The target is the NadR/Ttd14 AAA domain-containing protein from Chloroflexota.

Target sequence: MPFKHDPPLIGIVGVCSSGKSTLIIELQRLGYSCRHIAQEHSYVPNMWQRLTNPDILIYLSASYETTLARRKLNWTLREYQIQLDRLEHAREQAHIHINTDLLTVPEVVKTAKEHIDRFLFLQN

Starting minibinder sequence: PSIRETRNEFFAVAPELLDDYGLTPEQNEKLGLEILEEAGATPDQLEDFAVEFDQFIKEYERRKNQ

Computed backbone of the complex, before any changes:
Amino acid sequence: MPFKHDPPLIGIVGVCSSGKSTLIIELQRLGYSCRHIAQEHSYVPNMWQRLTNPDILIYLSASYETTLARRKLNWTLREYQIQLDRLEHAREQAHIHINTDLLTVPEVVKTAKEHIDRFLFLQN
Amino acid sequence: PSIRETRNEFFAVAPELLDDYGLTPEQNEKLGLEILEEAGATPDQLEDFAVEFDQFIKEYERRKNQ
């Protein structure tokens, strides 16, 4: 099955403050074609697939407590839960799931790279 | 019309679609995405629209609950 994009495209979704922006920057620096998909802000459950349809979808998770620690904002549990609900379809379909609560940036990047490279190898 | 003009026209009618035509926020967003996609919007522009639409709904709901 050929890839949908050339080079293969990696889509990254997750709640606010889950580490998406940092992962994207580091993967781009390593030469991967990747982008954020703003699924957490969409009322359309499968927007990520309809608009972008990446070859690899990475779902980043973080607990509510972790997101508060990273932002120091009055981001409420209800607002967090709304984003989780919007991400349900993406979470179920994602090829790679990484919880960032207890991982450093290098650890998240290493985990993502290992899974991406394995996926790309198996599809060749 | 430009992508900006198309977006502005959509947001001008979006309250009516909710109030008078009974569209859900999901249906309303889908329509906006389809219109913009047909007009040639890039994936980045479509995602910007989704973020702006979320903000629009928050303001719309605040107005209705005043």

Every structure and binding outcome described here is a prediction drawn from a modelled interface, and none has been measured.

## Glu26Asp

With Glu26Asp present, the binder's hold on the target is predicted to loosen greatly. In the starting design, which serves as the parent, Glu26 in helix 2 lies against the target's loop residues Tyr43, Val44 and Pro45. Aspartate reaches only Tyr43, and binder Glu34 also loses its salt bridge to target Arg50. Since the charge is unchanged, the shorter reach is the likely cause.

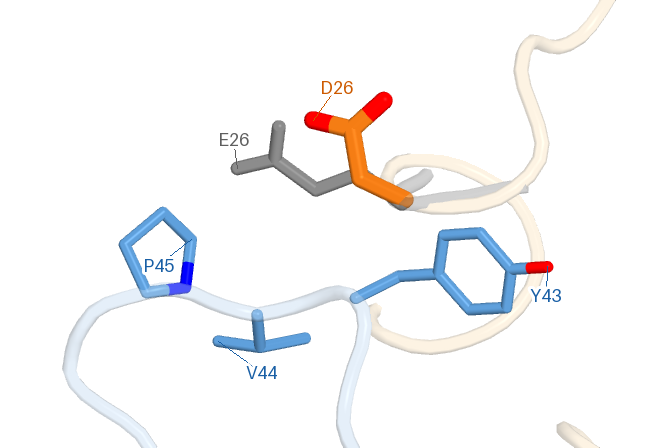
Glu26Asp beside target Tyr43, Val44 and Pro45, with the old side chain in gray, the new one in orange and the target's residues in blue. Throughout, dashed lines are the polar contacts of just the one model drawn; the text counts only contacts that most of the models share.

## Glu37Trp/Glu47Lys

As a result of Glu37Trp/Glu47Lys, predicted affinity decreases sharply. In the parent, Glu37 in helix 2 pairs with target Arg50, while Glu47 in helix 3 rests on target Ile37 and hydrogen-bonds to the backbone of Ala38. The mutant cannot be placed reliably on the target. Exchanging two acids for a bulky ring and a cation may suit this arginine-bearing surface poorly, but neither mutation can be blamed alone.

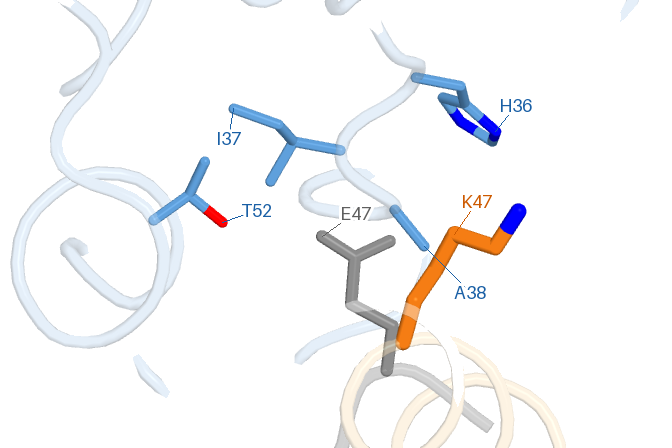
Glu47Lys with target His36, Ile37, Ala38 and Thr52.

## Glu29Asp/Glu47Asp

The next mutant carries Glu29Asp/Glu47Asp, and modelled binding drops. In helix 2, Asp29 keeps the hydrogen bond to the backbone of target Tyr43 but loses the one to Ser42, and binder Glu26 and Lys30 slip off target Val44. Asp47 retains the contacts with target Ile37 and Ala38 and adds a salt bridge to Arg35. The losses along helix 2 may outweigh the gains, although the two mutations are not separated.

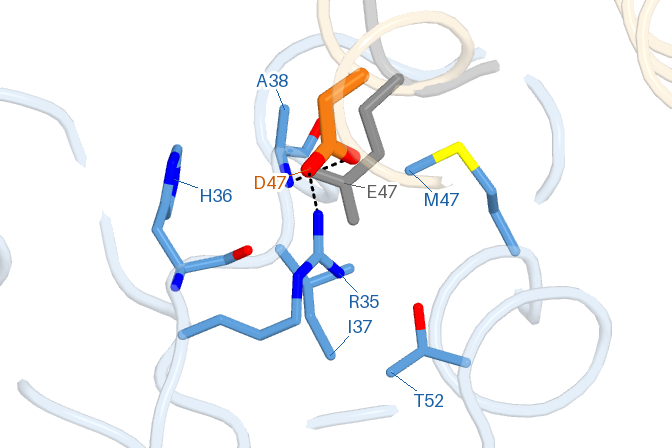
Glu47Asp among target Arg35, His36, Ile37, Ala38, Met47 and Thr52.

## Glu26Ala/Asp44Glu

Once Glu26Ala/Asp44Glu is in the sequence, affinity is expected to be lower. Like aspartate, Ala26 keeps target Tyr43 but gives up Val44 and Pro45. In helix 3, Asp44 forms a salt bridge with target Arg35, which the longer Glu44 only grazes. Either loss could account for the result.

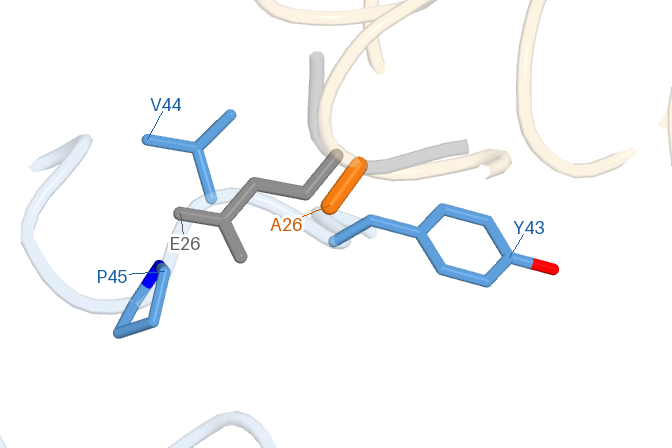
Glu26Ala beside target Tyr43, Val44 and Pro45.

## Phe53His

When Phe53His is introduced into the parent, predicted binding improves, and the mutation is carried forward. Phe53 in helix 3 lies against target Tyr43, whereas the smaller, more polar histidine hardly meets it. Elsewhere, binder Glu47 gains a hydrogen bond to target Thr52, and binder Glu26 loses target Pro45. The benefit may be indirect, as the contacts at position 53 do not explain it.

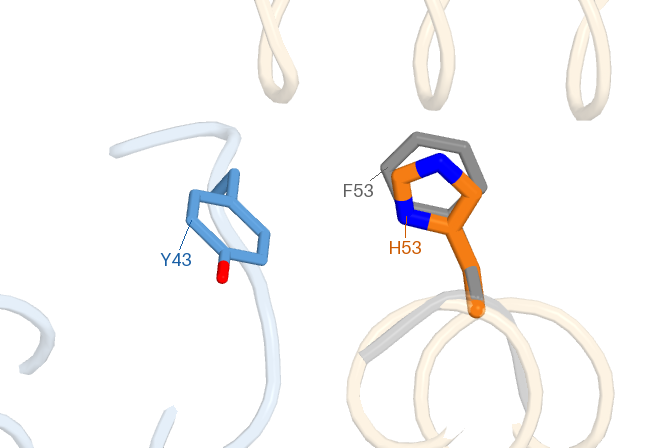
Phe53His next to target Tyr43.

## Asp54Leu

With Asp54Leu in place, the binder's modelled hold loosens markedly. Asp54 in helix 3 sits against target His41 and forms a salt bridge with Arg86. Leucine touches both, and target Tyr43 as well, but cannot pair with a charge. Nonpolar contact appears to be a poor substitute for that salt bridge.

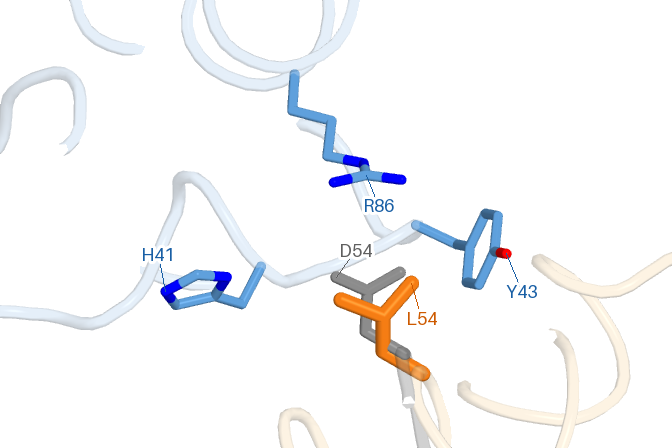
Asp54Leu with target His41, Tyr43 and Arg86.

## Leu46Tyr

As a result of Leu46Tyr, computed affinity decreases. Both side chains at this helix 3 position rest on target Leu51. Binder Glu47 trades its hydrogen bond to target Thr52 for packing against Ala38, and binder Asp54 gains a hydrogen bond to target His41. The larger ring may shift the helix unfavorably, though these mixed changes give no clear cause.

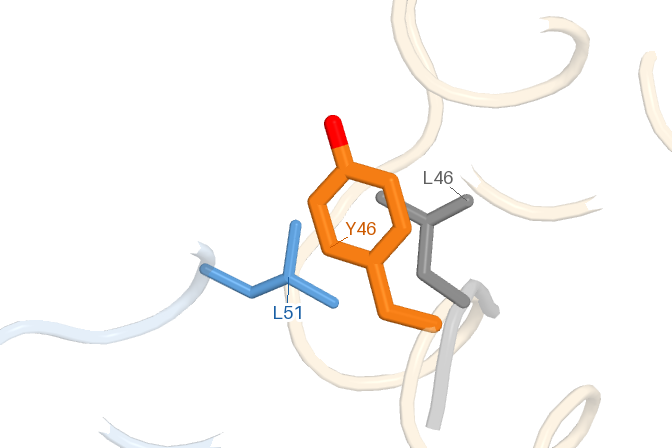
Leu46Tyr beside target Leu51.

## Ile57Tyr

Ile57Tyr is tried next, and binding drops in the model. Tyrosine, like isoleucine, lies against target Tyr43 from helix 3. Binder Glu37 gains a salt bridge to target Arg50, and binder Lys30 is no longer close to that like charge. Both changes should help, so the contacts leave the decline unexplained.

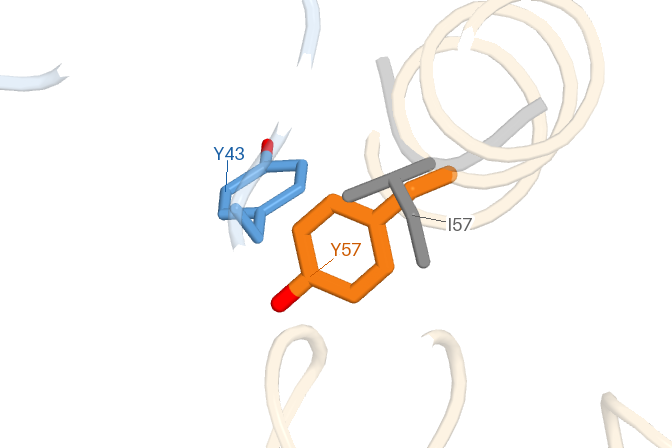
Ile57Tyr next to target Tyr43.

## Glu34Arg

Once Glu34Arg is in the sequence, predicted affinity is essentially unchanged, and the parent is retained. Glu34 in helix 2 only brushes target Arg50 in this parent, and arginine finds no stable partner. Tolerance of a charge reversal suggests that the position contributes little here.

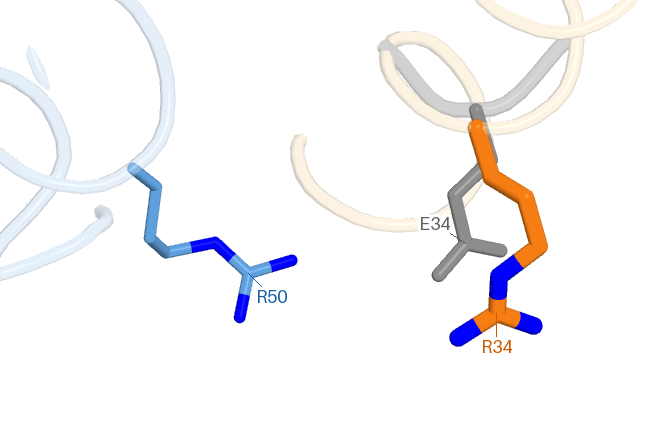
Glu34Arg with target Arg50.

## Glu34Leu/Ala50Gln

When Glu34Leu/Ala50Gln is introduced, predicted binding declines steeply. In the parent, Glu34 skims target Arg50, and Ala50 in helix 3 skims target His41; the mutant yields no trustworthy bound arrangement. Because position 34 tolerates arginine, crowding by the larger Gln50 is a plausible cause, but neither mutation is tested alone.

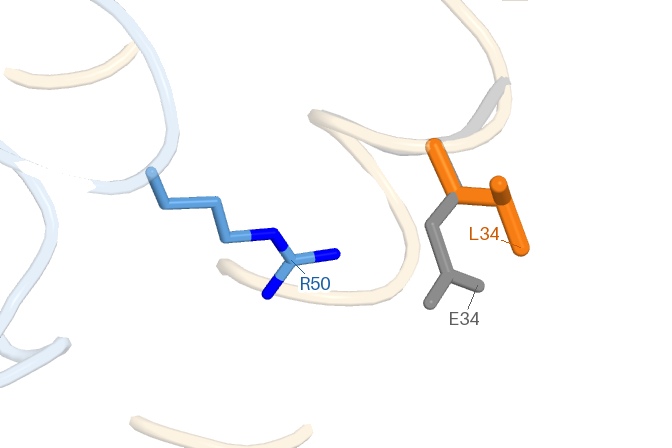
Glu34Leu, laid onto the parent's pose, with target Arg50.

## Leu33Glu

With Leu33Glu present, the hold on the target is expected to weaken greatly. Leu33 in helix 2 lightly touches target Val44 and Leu51. Glutamate lies against Leu51 and gains a salt bridge to target Arg50, while binder Glu47 loses its bond to target Thr52. Placing a charge beside nonpolar residues probably costs more in lost hydration than the new pair returns.

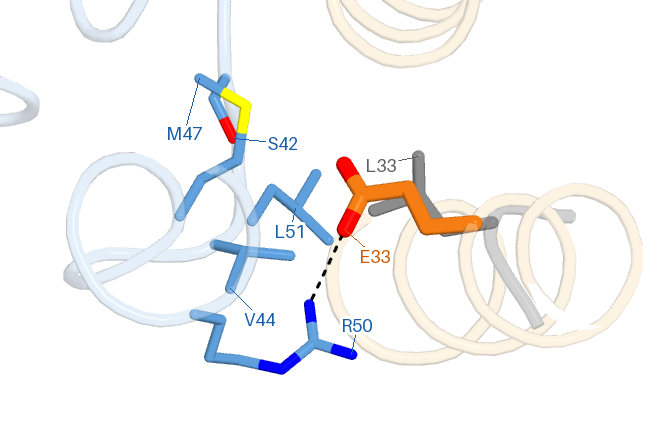
Leu33Glu among target Ser42, Val44, Met47, Arg50 and Leu51.

## Glu29Val

Glu29Val decreases the computed affinity. Glu29 hydrogen-bonds to target Ser42 and the backbone of Tyr43, whereas valine can make neither bond and scarcely reaches the loop. Binder Glu26 also loses target Tyr43 and Val44. Together with the earlier Asp29 mutant, this suggests that the position needs both length and a polar tip.

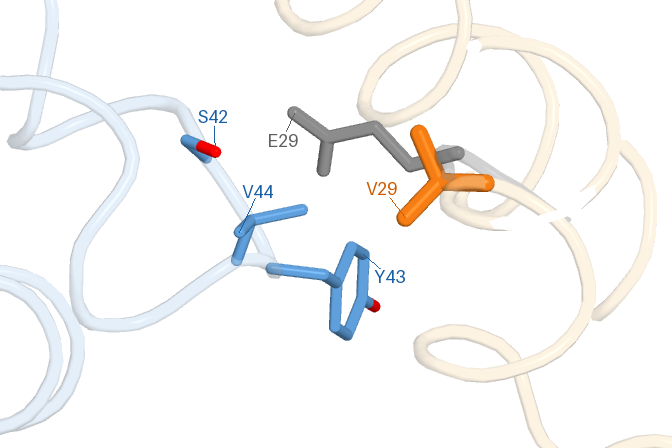
Glu29Val beside target Ser42, Tyr43 and Val44.

## Val51Ser

The next mutant carries Val51Ser, and modelled binding drops sharply. Both residues contact target His41 from helix 3, so no lost partner explains the result. One inference is that the histidine ring is better covered by valine's branched, nonpolar side chain than by a small hydroxyl-bearing one.

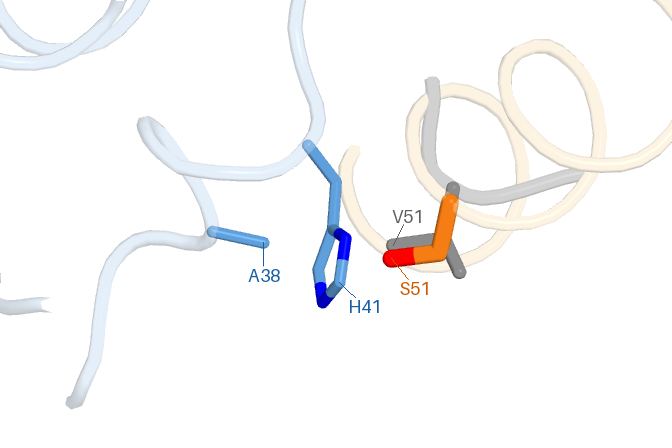
Val51Ser with target Ala38 and His41.

## Glu47Gln

Once Glu47Gln is in the sequence, predicted affinity is higher, and this mutant becomes the parent. Glutamine gives up the salt bridge to target Arg35 and the hydrogen bond to Thr52. It keeps target Ile37 and the backbone bond to Ala38, packs against that alanine, and adds a bond to the backbone of His36. An amide both donates and accepts hydrogen bonds, which probably matches this stretch of backbone better than a carboxylate does.

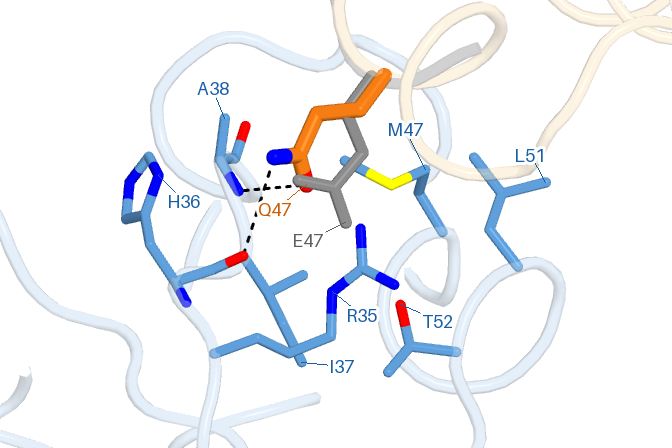
Glu47Gln among target Arg35, His36, Ile37, Ala38, Met47, Leu51 and Thr52.

## Ile57Val

When Ile57Val is introduced into the parent, predicted binding holds about steady, and the mutation is not kept. Valine preserves the contact with target Tyr43 despite having one carbon fewer. Given the decline with tyrosine, a compact branched side chain seems to suit this position.

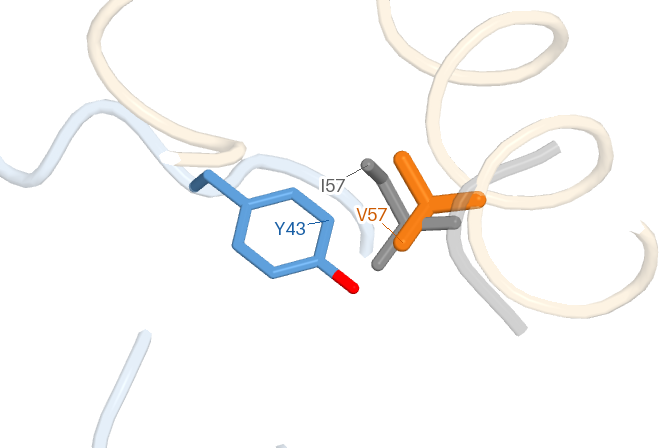
Ile57Val next to target Tyr43.

## Asp54Pro

With Asp54Pro in place, the binder's hold is predicted to loosen severely. The parent's aspartate contacts target His41 and pairs with Arg86, but the mutant's placement is too uncertain to assign contacts. Proline removes the charge and lacks the backbone NH used in helical hydrogen bonding, so it may also distort helix 3.

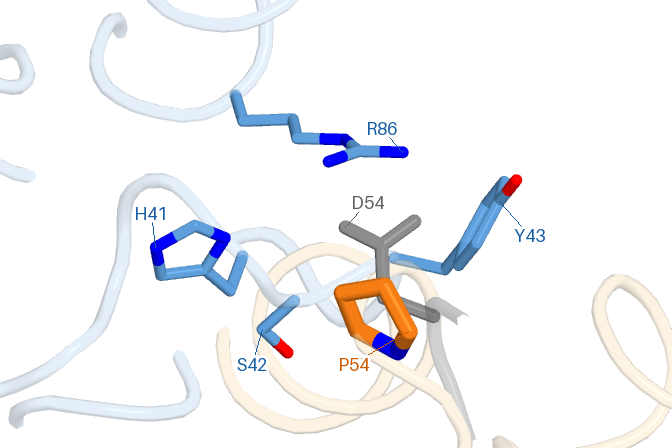
Asp54Pro, laid onto the parent's pose, with target His41, Ser42, Tyr43 and Arg86.

## Pro25Leu/Asp54Tyr

As a result of Pro25Leu/Asp54Tyr, modelled affinity falls substantially. Leu25 in helix 2 rests on target Tyr43, as proline does. Tyr54 contacts target His41, Tyr43 and Arg86 but forfeits the salt bridge. The resemblance to Asp54Leu points to position 54, although a contribution from Leu25 cannot be excluded.

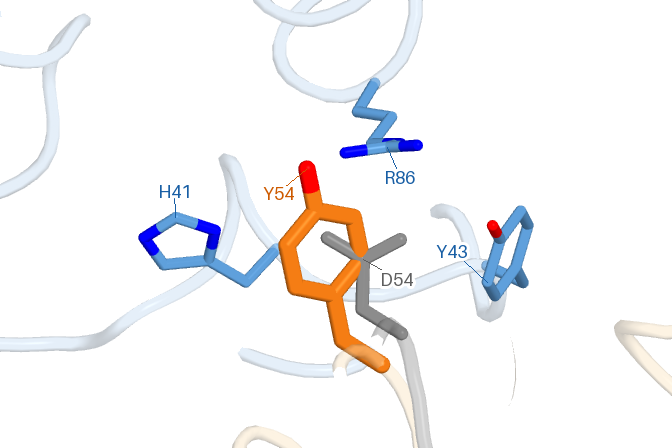
Asp54Tyr with target His41, Tyr43 and Arg86.

## Lys30Leu/Pro43Glu

Lys30Leu/Pro43Glu is tried; binding rises in the model, and both mutations are kept. Leu30 in helix 2 retains the contact with target Val44 and also lies against Arg50, without lysine's like charge. In helix 3, Pro43 only grazes target Arg35 and Leu51, whereas Glu43 forms a salt bridge with Arg35 and a hydrogen bond with Thr52. Binder Gln47 exchanges its packing against target Ala38 for Met47 and bonds to Thr52, and binder Asp54 gains a hydrogen bond to target His41. Both mutations plausibly suit the nearby arginines, but their contributions cannot be separated.

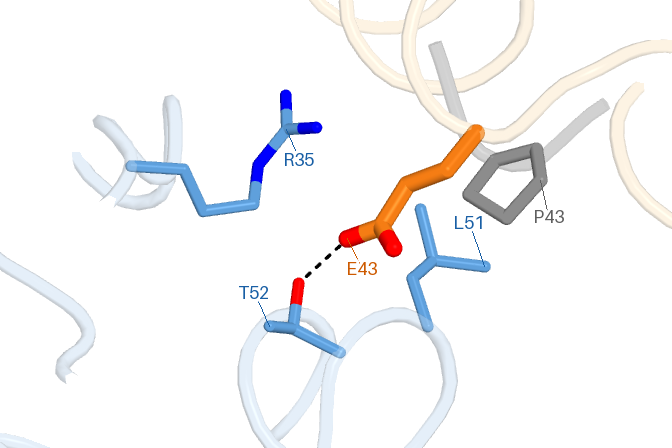
Pro43Glu beside target Arg35, Leu51 and Thr52.

## What the predictions favor

The best design of the series carries Lys30Leu/Pro43Glu/Glu47Gln/Phe53His. Its interface is modelled with confidence, and its predicted binding is far better than that of the starting design.

Final sequence: PSIRETRNEFFAVAPELLDDYGLTPEQNELLGLEILEEAGATEDQLQDFAVEHDQFIKEYERRKNQ

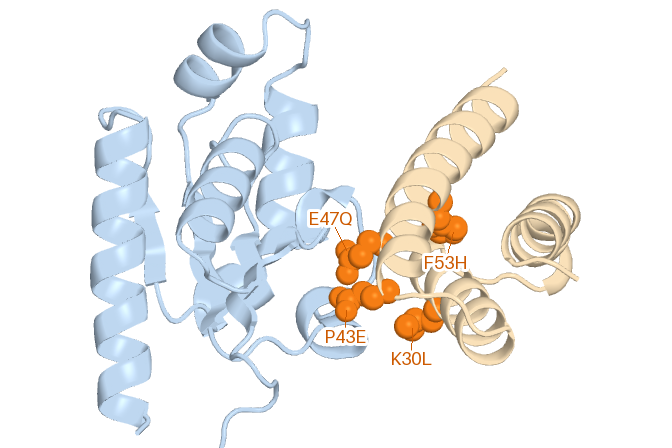
The whole final complex, with the target in pale blue, the binder in pale orange and the side chains that differ from the start as orange spheres.

The predictions favor a binder that holds the target's His41 to Val44 segment with two helices. From helix 2, long glutamates at positions 26 and 29 reach the loop, the latter hydrogen-bonding to it, while Pro25 and Leu30 supply nonpolar contact. From helix 3, compact aliphatic side chains are preferred: Val51 against target His41, isoleucine or valine at 57 against target Tyr43, and Leu46 against the nearby target Leu51. Histidine is favored over phenylalanine at 53, for reasons that remain unclear.

Among polar contacts, the predictions favor Asp54 opposite target Arg86, acids at 43 and 44 beside target Arg35, and a neutral amide at 47 facing the target's backbone around Ala38. The evidence for Glu43 and Leu30 applies only to the pair.

The predictions disfavor shortening the glutamates that reach the loop, replacing Asp54 with an uncharged residue such as leucine or proline, and placing tyrosine at 46 or 57, serine at 51 or glutamate at 33. An added salt bridge is not sufficient in itself: this target appears to reward charge where it meets an arginine without displacing useful nonpolar contact.